User: The target is FAD assembly factor SdhE from Rhodospirillales: MSMAADAELEKRRKQLRFRSWHRGTQEADLIIGTFADQNVGSMDATELDLFERVLEIPDPVLYDWIIGNSAPTENMHNKVLDALLSFKYTPNKR
The starting binder is a nanobody: QVQLVESGGGLVQAGGSLRLSCAASGSTISDYFMGWYRQAPGKQRDFLAVILTDGGTAYADSVKGRFTISRDNAKNTAYLQMNSLKVEDTAVYYCAAAEPGSKDWDYWGQGTQVTVSS

Here is the predicted structure of the unmutated complex.
């Protein structure tokens, strides 16, 4: 069970990273995709469930929260959403 | 194709309550996120509330504690219960639906007028 559970968890991580990078706007892709790249690998199954719920929110709603135009109510907060909303995206400079 | 029809709007005194309905046809709303927006004359369409397929909800700060979104999957209908209405809540109210993971709202209703008098 442990090896099958690990493989399924890694499949979910790959799926959520893909979804994070394919939002359909450059700004959303960069912020949400970069957050996923930095965070998904360390999420356990519960945290991945929370992140999947976050990614299901329509982008007009989620992006407004990310850029600070509005805020979710307390009943929508979870630790992964809070981490995303606190995430400071810095373009990778070389 | 999903069609959404709002109803329940009207004239109400400040402090009063209204319940808006959003009847859906063409598909089962249990597979959709449902949302409510409003638009006052000369203003942008403002987010009010969303209900997710698992029943999770979120609200704009301006209506938190006064408005409640809900759904009845058996009736294929979403609701917005609006309490403690203020004159500033006067607007056309729209419902919307989106599949989870959609980039934008997939479907919109035609809107229902709510007018709050002092």
């Amino acid at each position: 069970m442990s090896m099958a559970a690990d493989a399924e968890l890694e499949k979910r991580r790959k799926q959520l990273r893909f979804r994070s990078w394919h939002r359909g706007t450059q700004e959303a892709d960069l912020i949400i995709g970069t957050f996923a790249d930095q965070n998904v690998g360390s999420m356990d199954a519960t945290e991945l469930d929370l992140f999947e719920r976050v990614l299901e929110i329509p982008d007009p709603v989620l992006y407004d929260w990310i850029i600070g135009n509005s805020a979710p109510t307390e009943n929508m907060h979870n630790k992964v959403l809070d981490a995303l909303l606190s995430f400071k995206y810095t373009p990778n400079k070389r | 194709q999903v069609q959404l029809v709002e109803s329940g709007g009207g004239l109400v005194q400040a402090g009063g309550s209204l319940r808006l309905s959003c009847a859906a046809s063409g598909s089962t709303i249990s597979d959709y996120f449902m949302g409510w927006y409003r638009q006052a004359p000369g203003k942008q369409r403002d987010f009010l509330a969303v209900i997710l397929t698992d029943g999770g909800t979120a609200y704009a700060d301006s209506v938190k504690g006064r408005f409640t979104i809900s759904r009845d999957n058996a009736k294929n209908t979403a609701y917005l219960q609006m309490n403690s209405l203020k004159v500033e809540d006067t607007a056309v109210y729209y419902c919307a639906a989106a599949e989870p993971g959609s980039k934008d709202w997939d479907y919109w209703g035609q809107g229902t007028q709510v007018t709050v008098s002092s």
Which site are we looking at?

Reply: A largely helical surface including the target's R19, R23, R53, E56 through V61, W65, T73, N75 and M76. All structures and binding changes here are computed, with no measurement to confirm them. Numbering is sequential along each chain, not by an antibody scheme.

User: The starting design has no reliable pose, so its F33 in CDR1 has no known contacts. What does F to P at position 33 do?

Reply: It is predicted to stabilize the complex. A pose emerges with P33 against the target's P58, perhaps because the compact ring allows a closer approach. This mutant becomes the best design so far.

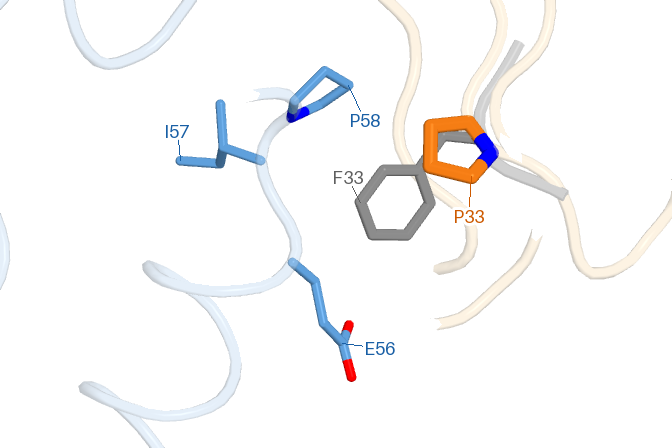
F to P at position 33, with the old side chain gray, the new one orange, and target residues E56, I57 and P58 blue. In every panel, a dashed line is a polar contact in that particular model; the text counts only contacts that most of the models share.

User: In CDR3, K103 rests on the target's R23 and makes a backbone-to-backbone hydrogen bond with D59. What about K to F at position 103?

Reply: The predicted effect is neutral, so K stays. F103 keeps both interactions and also reaches the target's R19 and H22, apparently to no advantage.

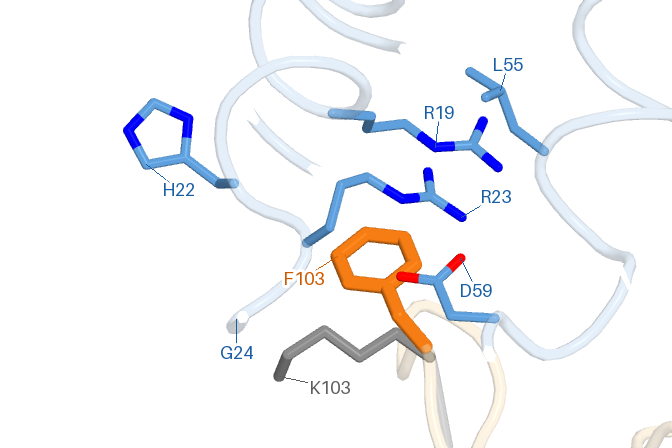
K to F at position 103, with target residues R19, H22, R23 and D59.

User: P33 sits against the target's P58. And P to Y at position 33?

Reply: That is predicted to diminish binding, and no dependable pose remains. Both F and Y leave the pose uncertain, suggesting too little room for an aromatic ring. P33 stays.

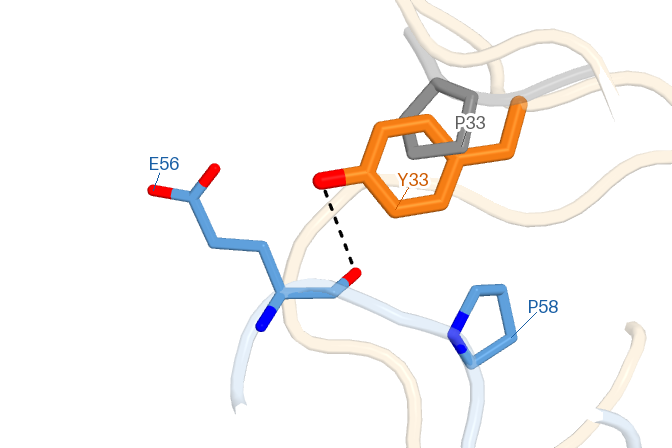
P to Y at position 33, with target residues E56 and P58.

User: G56 in CDR2 only grazes the target's R53, N75 and M76. How does G to T at position 56 fare?

Reply: Predicted binding is essentially unchanged, and G is retained. T56 meets M76, and the binder's T53 gains a backbone hydrogen bond to the target's E56, but neither brings an evident benefit.

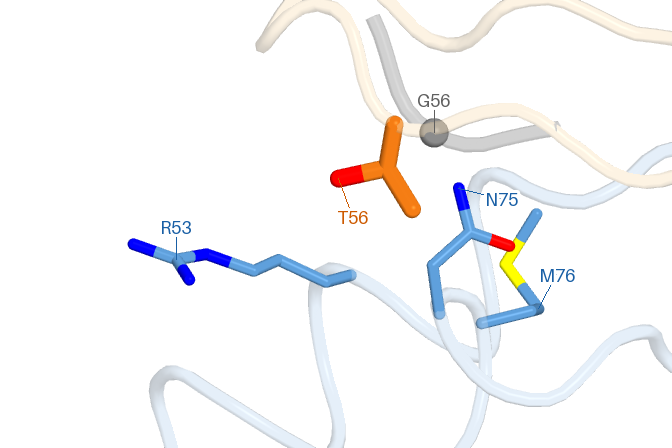
G to T at position 56, with target residues R53, N75 and M76.

User: V50 in CDR2 brushes the target's V61, while K103 contacts R23 and D59. What about V to I at position 50 with K to G at position 103?

Reply: The pair is predicted to boost binding greatly, and both enter the best design so far. I50 lightly touches the target's I57, P58 and M76, while G103 keeps just the D59 bond. The binder's T53 and Y59 gain backbone hydrogen bonds to E56 and T73 respectively, though its D104 eases off P60. The nanobody may be seating better, but neither mutation can be credited alone.

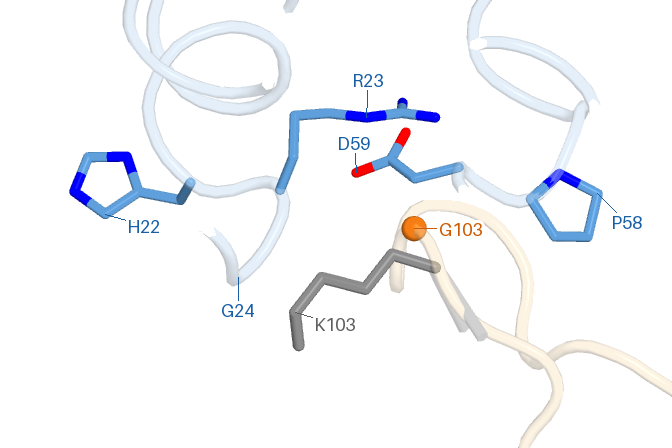
K to G at position 103, with target residues R23, P58 and D59.

User: From those light I50 contacts and G103's bond to D59, what follows from I to L at position 50 with G to I at position 103?

Reply: The predicted effect is negative, so neither is kept. L50 leans on the target's V61, I103 adds R23 while holding D59, and the binder's T57 gains a backbone bond to T73. These gains don't explain the decline, and either mutation could be responsible.

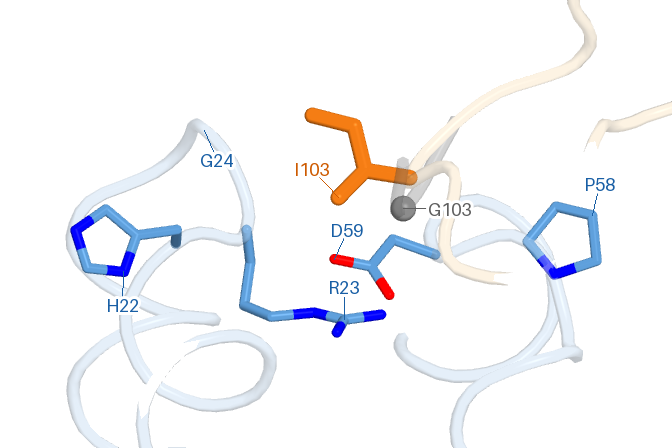
G to I at position 103, with target residues R23, P58 and D59.

User: A58 in CDR2 lies against the target's W65. What happens with A to G at position 58?

Reply: The mutation is predicted to destabilize the complex. G58 loses W65 and only skims T73 and M76, while the binder's Y59 trades its hydrogen bond to T73 for packing. Alanine's methyl probably supplies a useful hydrophobic contact, and it stays.

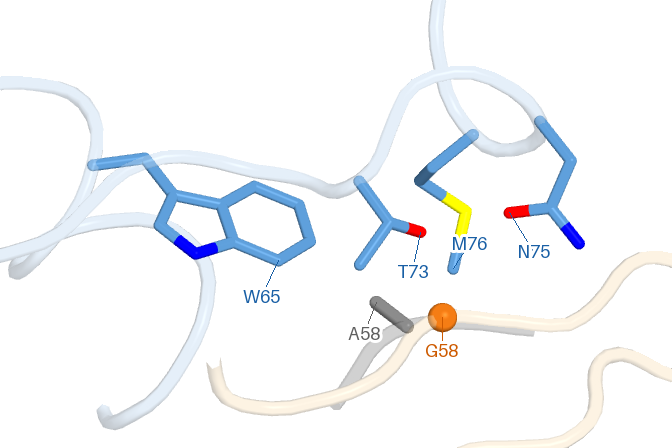
A to G at position 58, with target residues W65, T73 and M76.

User: G103 bonds to the target's D59 through its backbone. What about G to D at position 103?

Reply: Binding is predicted to diminish, so G remains. D103 keeps that bond, touches R23 and hydrogen-bonds to G24's backbone, but puts negative charge beside D59, a likely source of repulsion. The backbone bond to the target's T73 also shifts from the binder's Y59 to T57.

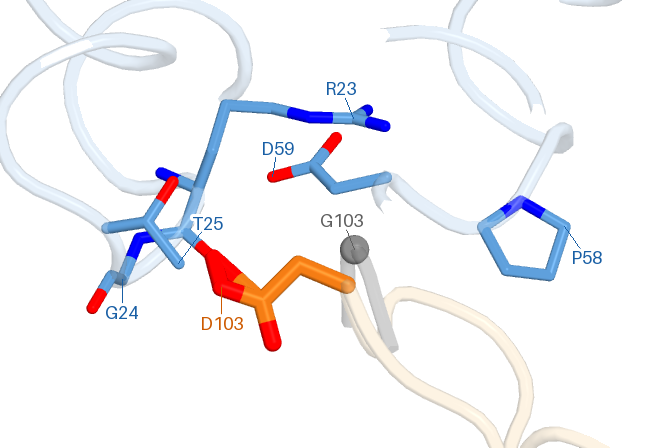
G to D at position 103, with target residues R23, G24 and D59.

User: Beside G103 and its D59 bond, D104 grazes the target's P58, D59 and P60. How about G to S at position 103 with D to W at position 104?

Reply: The predicted effect is negligible, and the pair is set aside. Both new residues hydrogen-bond to the backbone of the target's R23. S103 also touches R23 and retains D59, W104 covers T25 and P60, and the binder's Y59 settles against T73. The contacts don't reveal why this yields no gain.

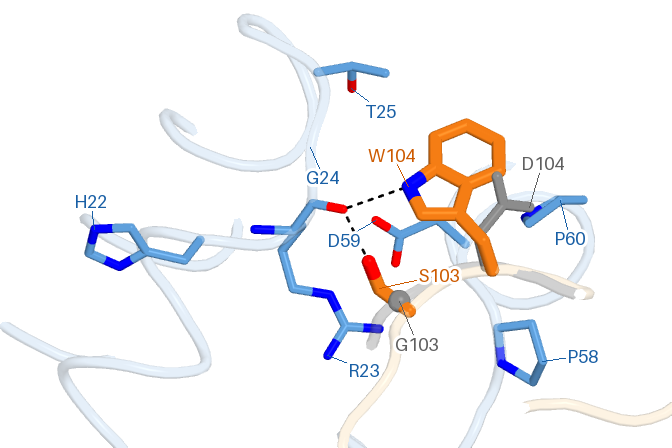
G to S at position 103 and D to W at position 104, with target residues R23, T25, D59 and P60.

User: The binder's Y59, in CDR2, has a backbone hydrogen bond to T73. And Y to F at position 59?

Reply: The complex is predicted to be about as stable, so Y stays. F59 rests on T73 without that bond, suggesting that neither the bond nor the hydroxyl is essential.

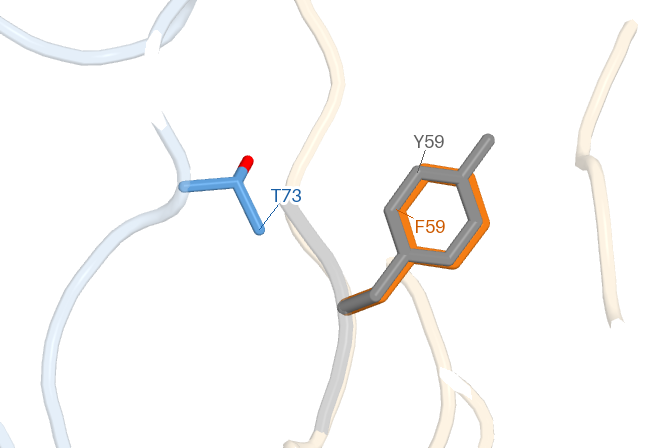
Y to F at position 59, with target residue T73.

User: G56 now brushes the target's R53 and M76. What does G to I at position 56 do?

Reply: The predicted effect is positive, making this mutant the best design so far. I56 nestles against M76, although the binder's Y59 loses its bond to T73. Threonine also reached M76 in an earlier design without benefit, so isoleucine's larger, wholly nonpolar side chain probably suits methionine better.

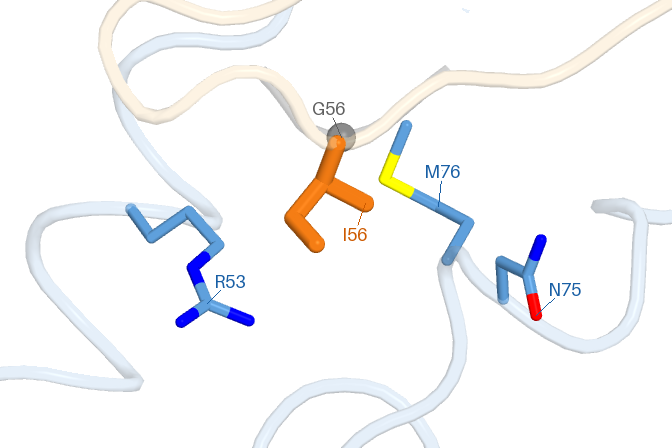
G to I at position 56, with target residues R53, N75 and M76.

User: With I56 against the target's M76, what about I to W at position 56?

Reply: It is predicted to destabilize the complex severely, and I56 is kept. W56 touches both R53 and M76, and the binder's I50 presses on P58. The contacts show no clear cause, though the indole may be too bulky here.

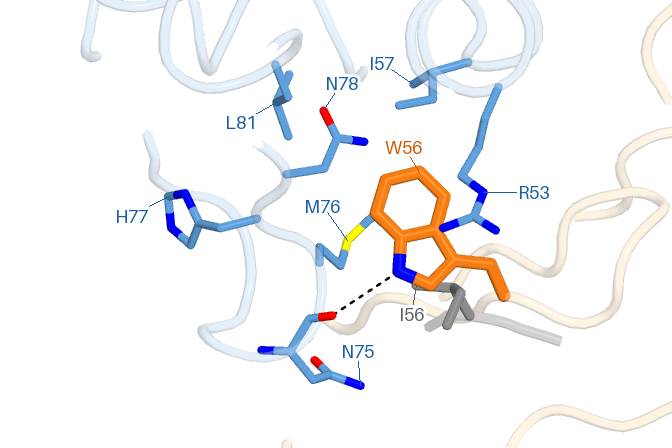
I to W at position 56, with target residues including R53, I57, N75 and M76.

User: T57 in CDR2 skims the target's T73, N75 and M76. How does T to S at position 57 fare?

Reply: No real change in binding is predicted, so T remains. S57 makes a backbone hydrogen bond to N75, which the binder's I56 now also touches. Threonine's methyl seems to matter little.

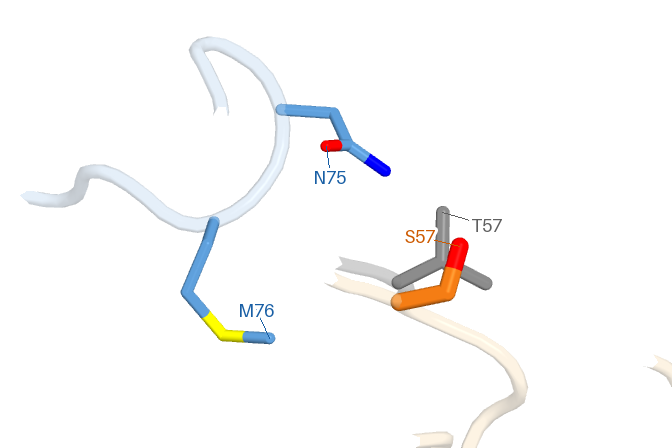
T to S at position 57, with target residues N75 and M76.

User: T53 in CDR2 rests on the target's E56 and hydrogen-bonds to it through backbone and side chain. What about T to D at position 53?

Reply: The predicted effect is strongly negative, and the mutation is dropped. D53 holds no lasting contact, and the binder's L52 comes off R53, E56 and I57, though G101 gains a backbone bond to E56. Repulsion between the two carboxylates plausibly dislodges the loop.

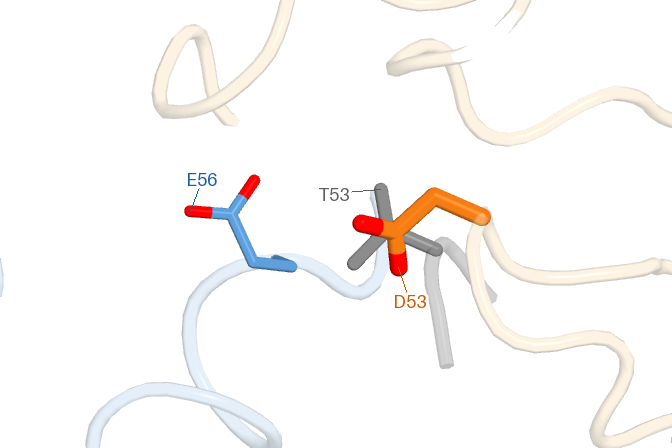
T to D at position 53, with target residue E56.

User: L52, also in CDR2, lies against the target's R53, E56, I57 and M76. And L to E at position 52?

Reply: This is predicted to diminish binding sharply, leaving no trustworthy pose. Glutamate would probably bury charge against I57 and M76, close to the acidic E56. L52 stays.

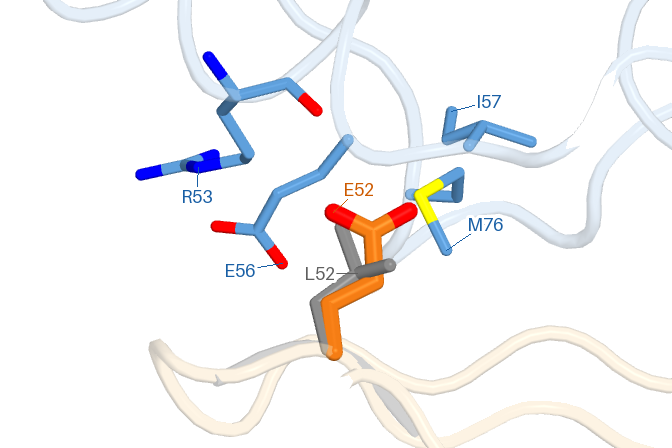
L to E at position 52, laid onto the earlier design's pose, with target residues R53, E56, I57 and M76.

User: T53 holds the target's E56, and G103 bonds to D59. What about T to S at position 53 with G to K at position 103?

Reply: Together they are predicted to destabilize the complex, so neither carries forward. S53 keeps the hydrogen bonds to E56 but loses the packing, while K103 retains D59 and touches R23 and G24. The missing methyl or the positive charge near R23 could be the cost, but the pair doesn't separate them.

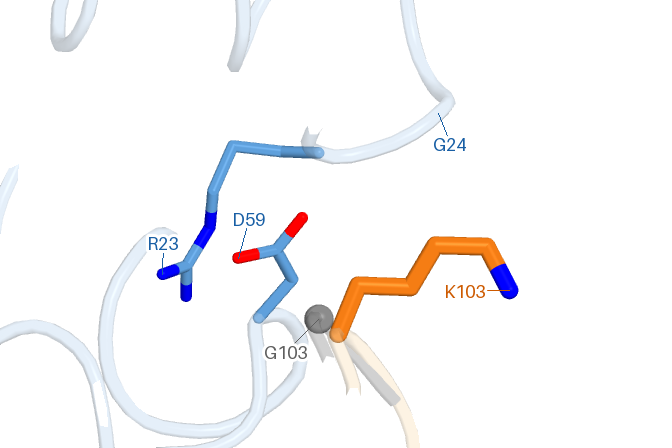
G to K at position 103, with target residues R23, G24 and D59.

User: Given T53's bonds and packing with the target's E56, what does T to H at position 53 do?

Reply: Its predicted effect is negative, and T stays. H53 keeps a side-chain hydrogen bond to E56 but loses the backbone bond and packing, and the binder's L52 also leaves E56. The ring probably fits less snugly than threonine.

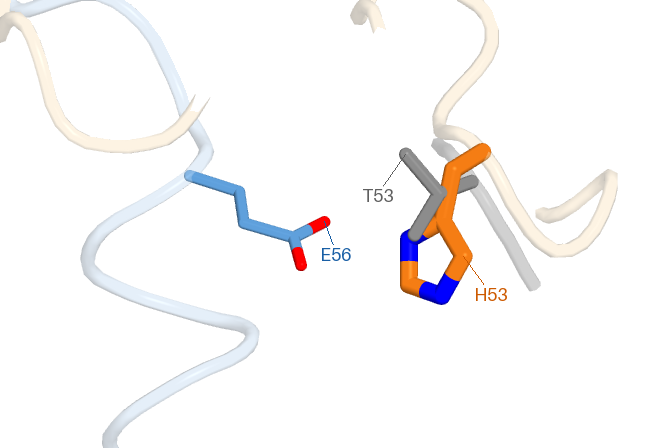
T to H at position 53, with target residue E56.

User: Which design is best overall?

Reply: The one carrying P33, I50, I56 and G103, which has a confidently modelled interface and far better predicted binding than the start: QVQLVESGGGLVQAGGSLRLSCAASGSTISDYPMGWYRQAPGKQRDFLAIILTDGITAYADSVKGRFTISRDNAKNTAYLQMNSLKVEDTAVYYCAAAEPGSGDWDYWGQGTQVTVSS

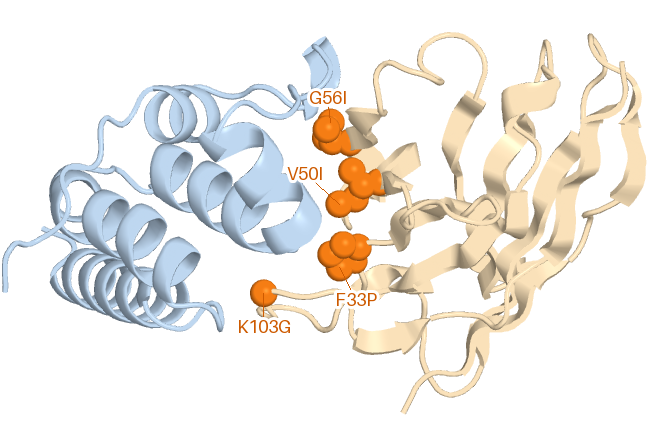
The whole final complex, with the target pale blue, the binder pale orange, and side chains that differ from the start as orange spheres.

User: What does this target want from a binder?

Reply: The predictions favor an interface centered on CDR2: hydrophobic L52 against the target's R53, E56, I57 and M76, small hydrogen-bonding T53 on E56, midsized nonpolar I56 on M76, and A58's methyl on W65. They also favor compact P33, which ends up against E56, and G103, introduced with I50, whose backbone bonds to D59.

Other modelled contacts go untested by mutation: the binder's D54 forms a salt bridge with R53, W105 covers P58, P60 and V61, and framework residues F47 and K64 touch V61 and T73 respectively.

Binder positions 57 and 59 appear to tolerate conservative swaps. The predictions disfavor acidic residues at 52, 53 and 103, near the target's E56 and D59, along with aromatic rings at 33, histidine at 53, tryptophan at 56 and glycine at 58.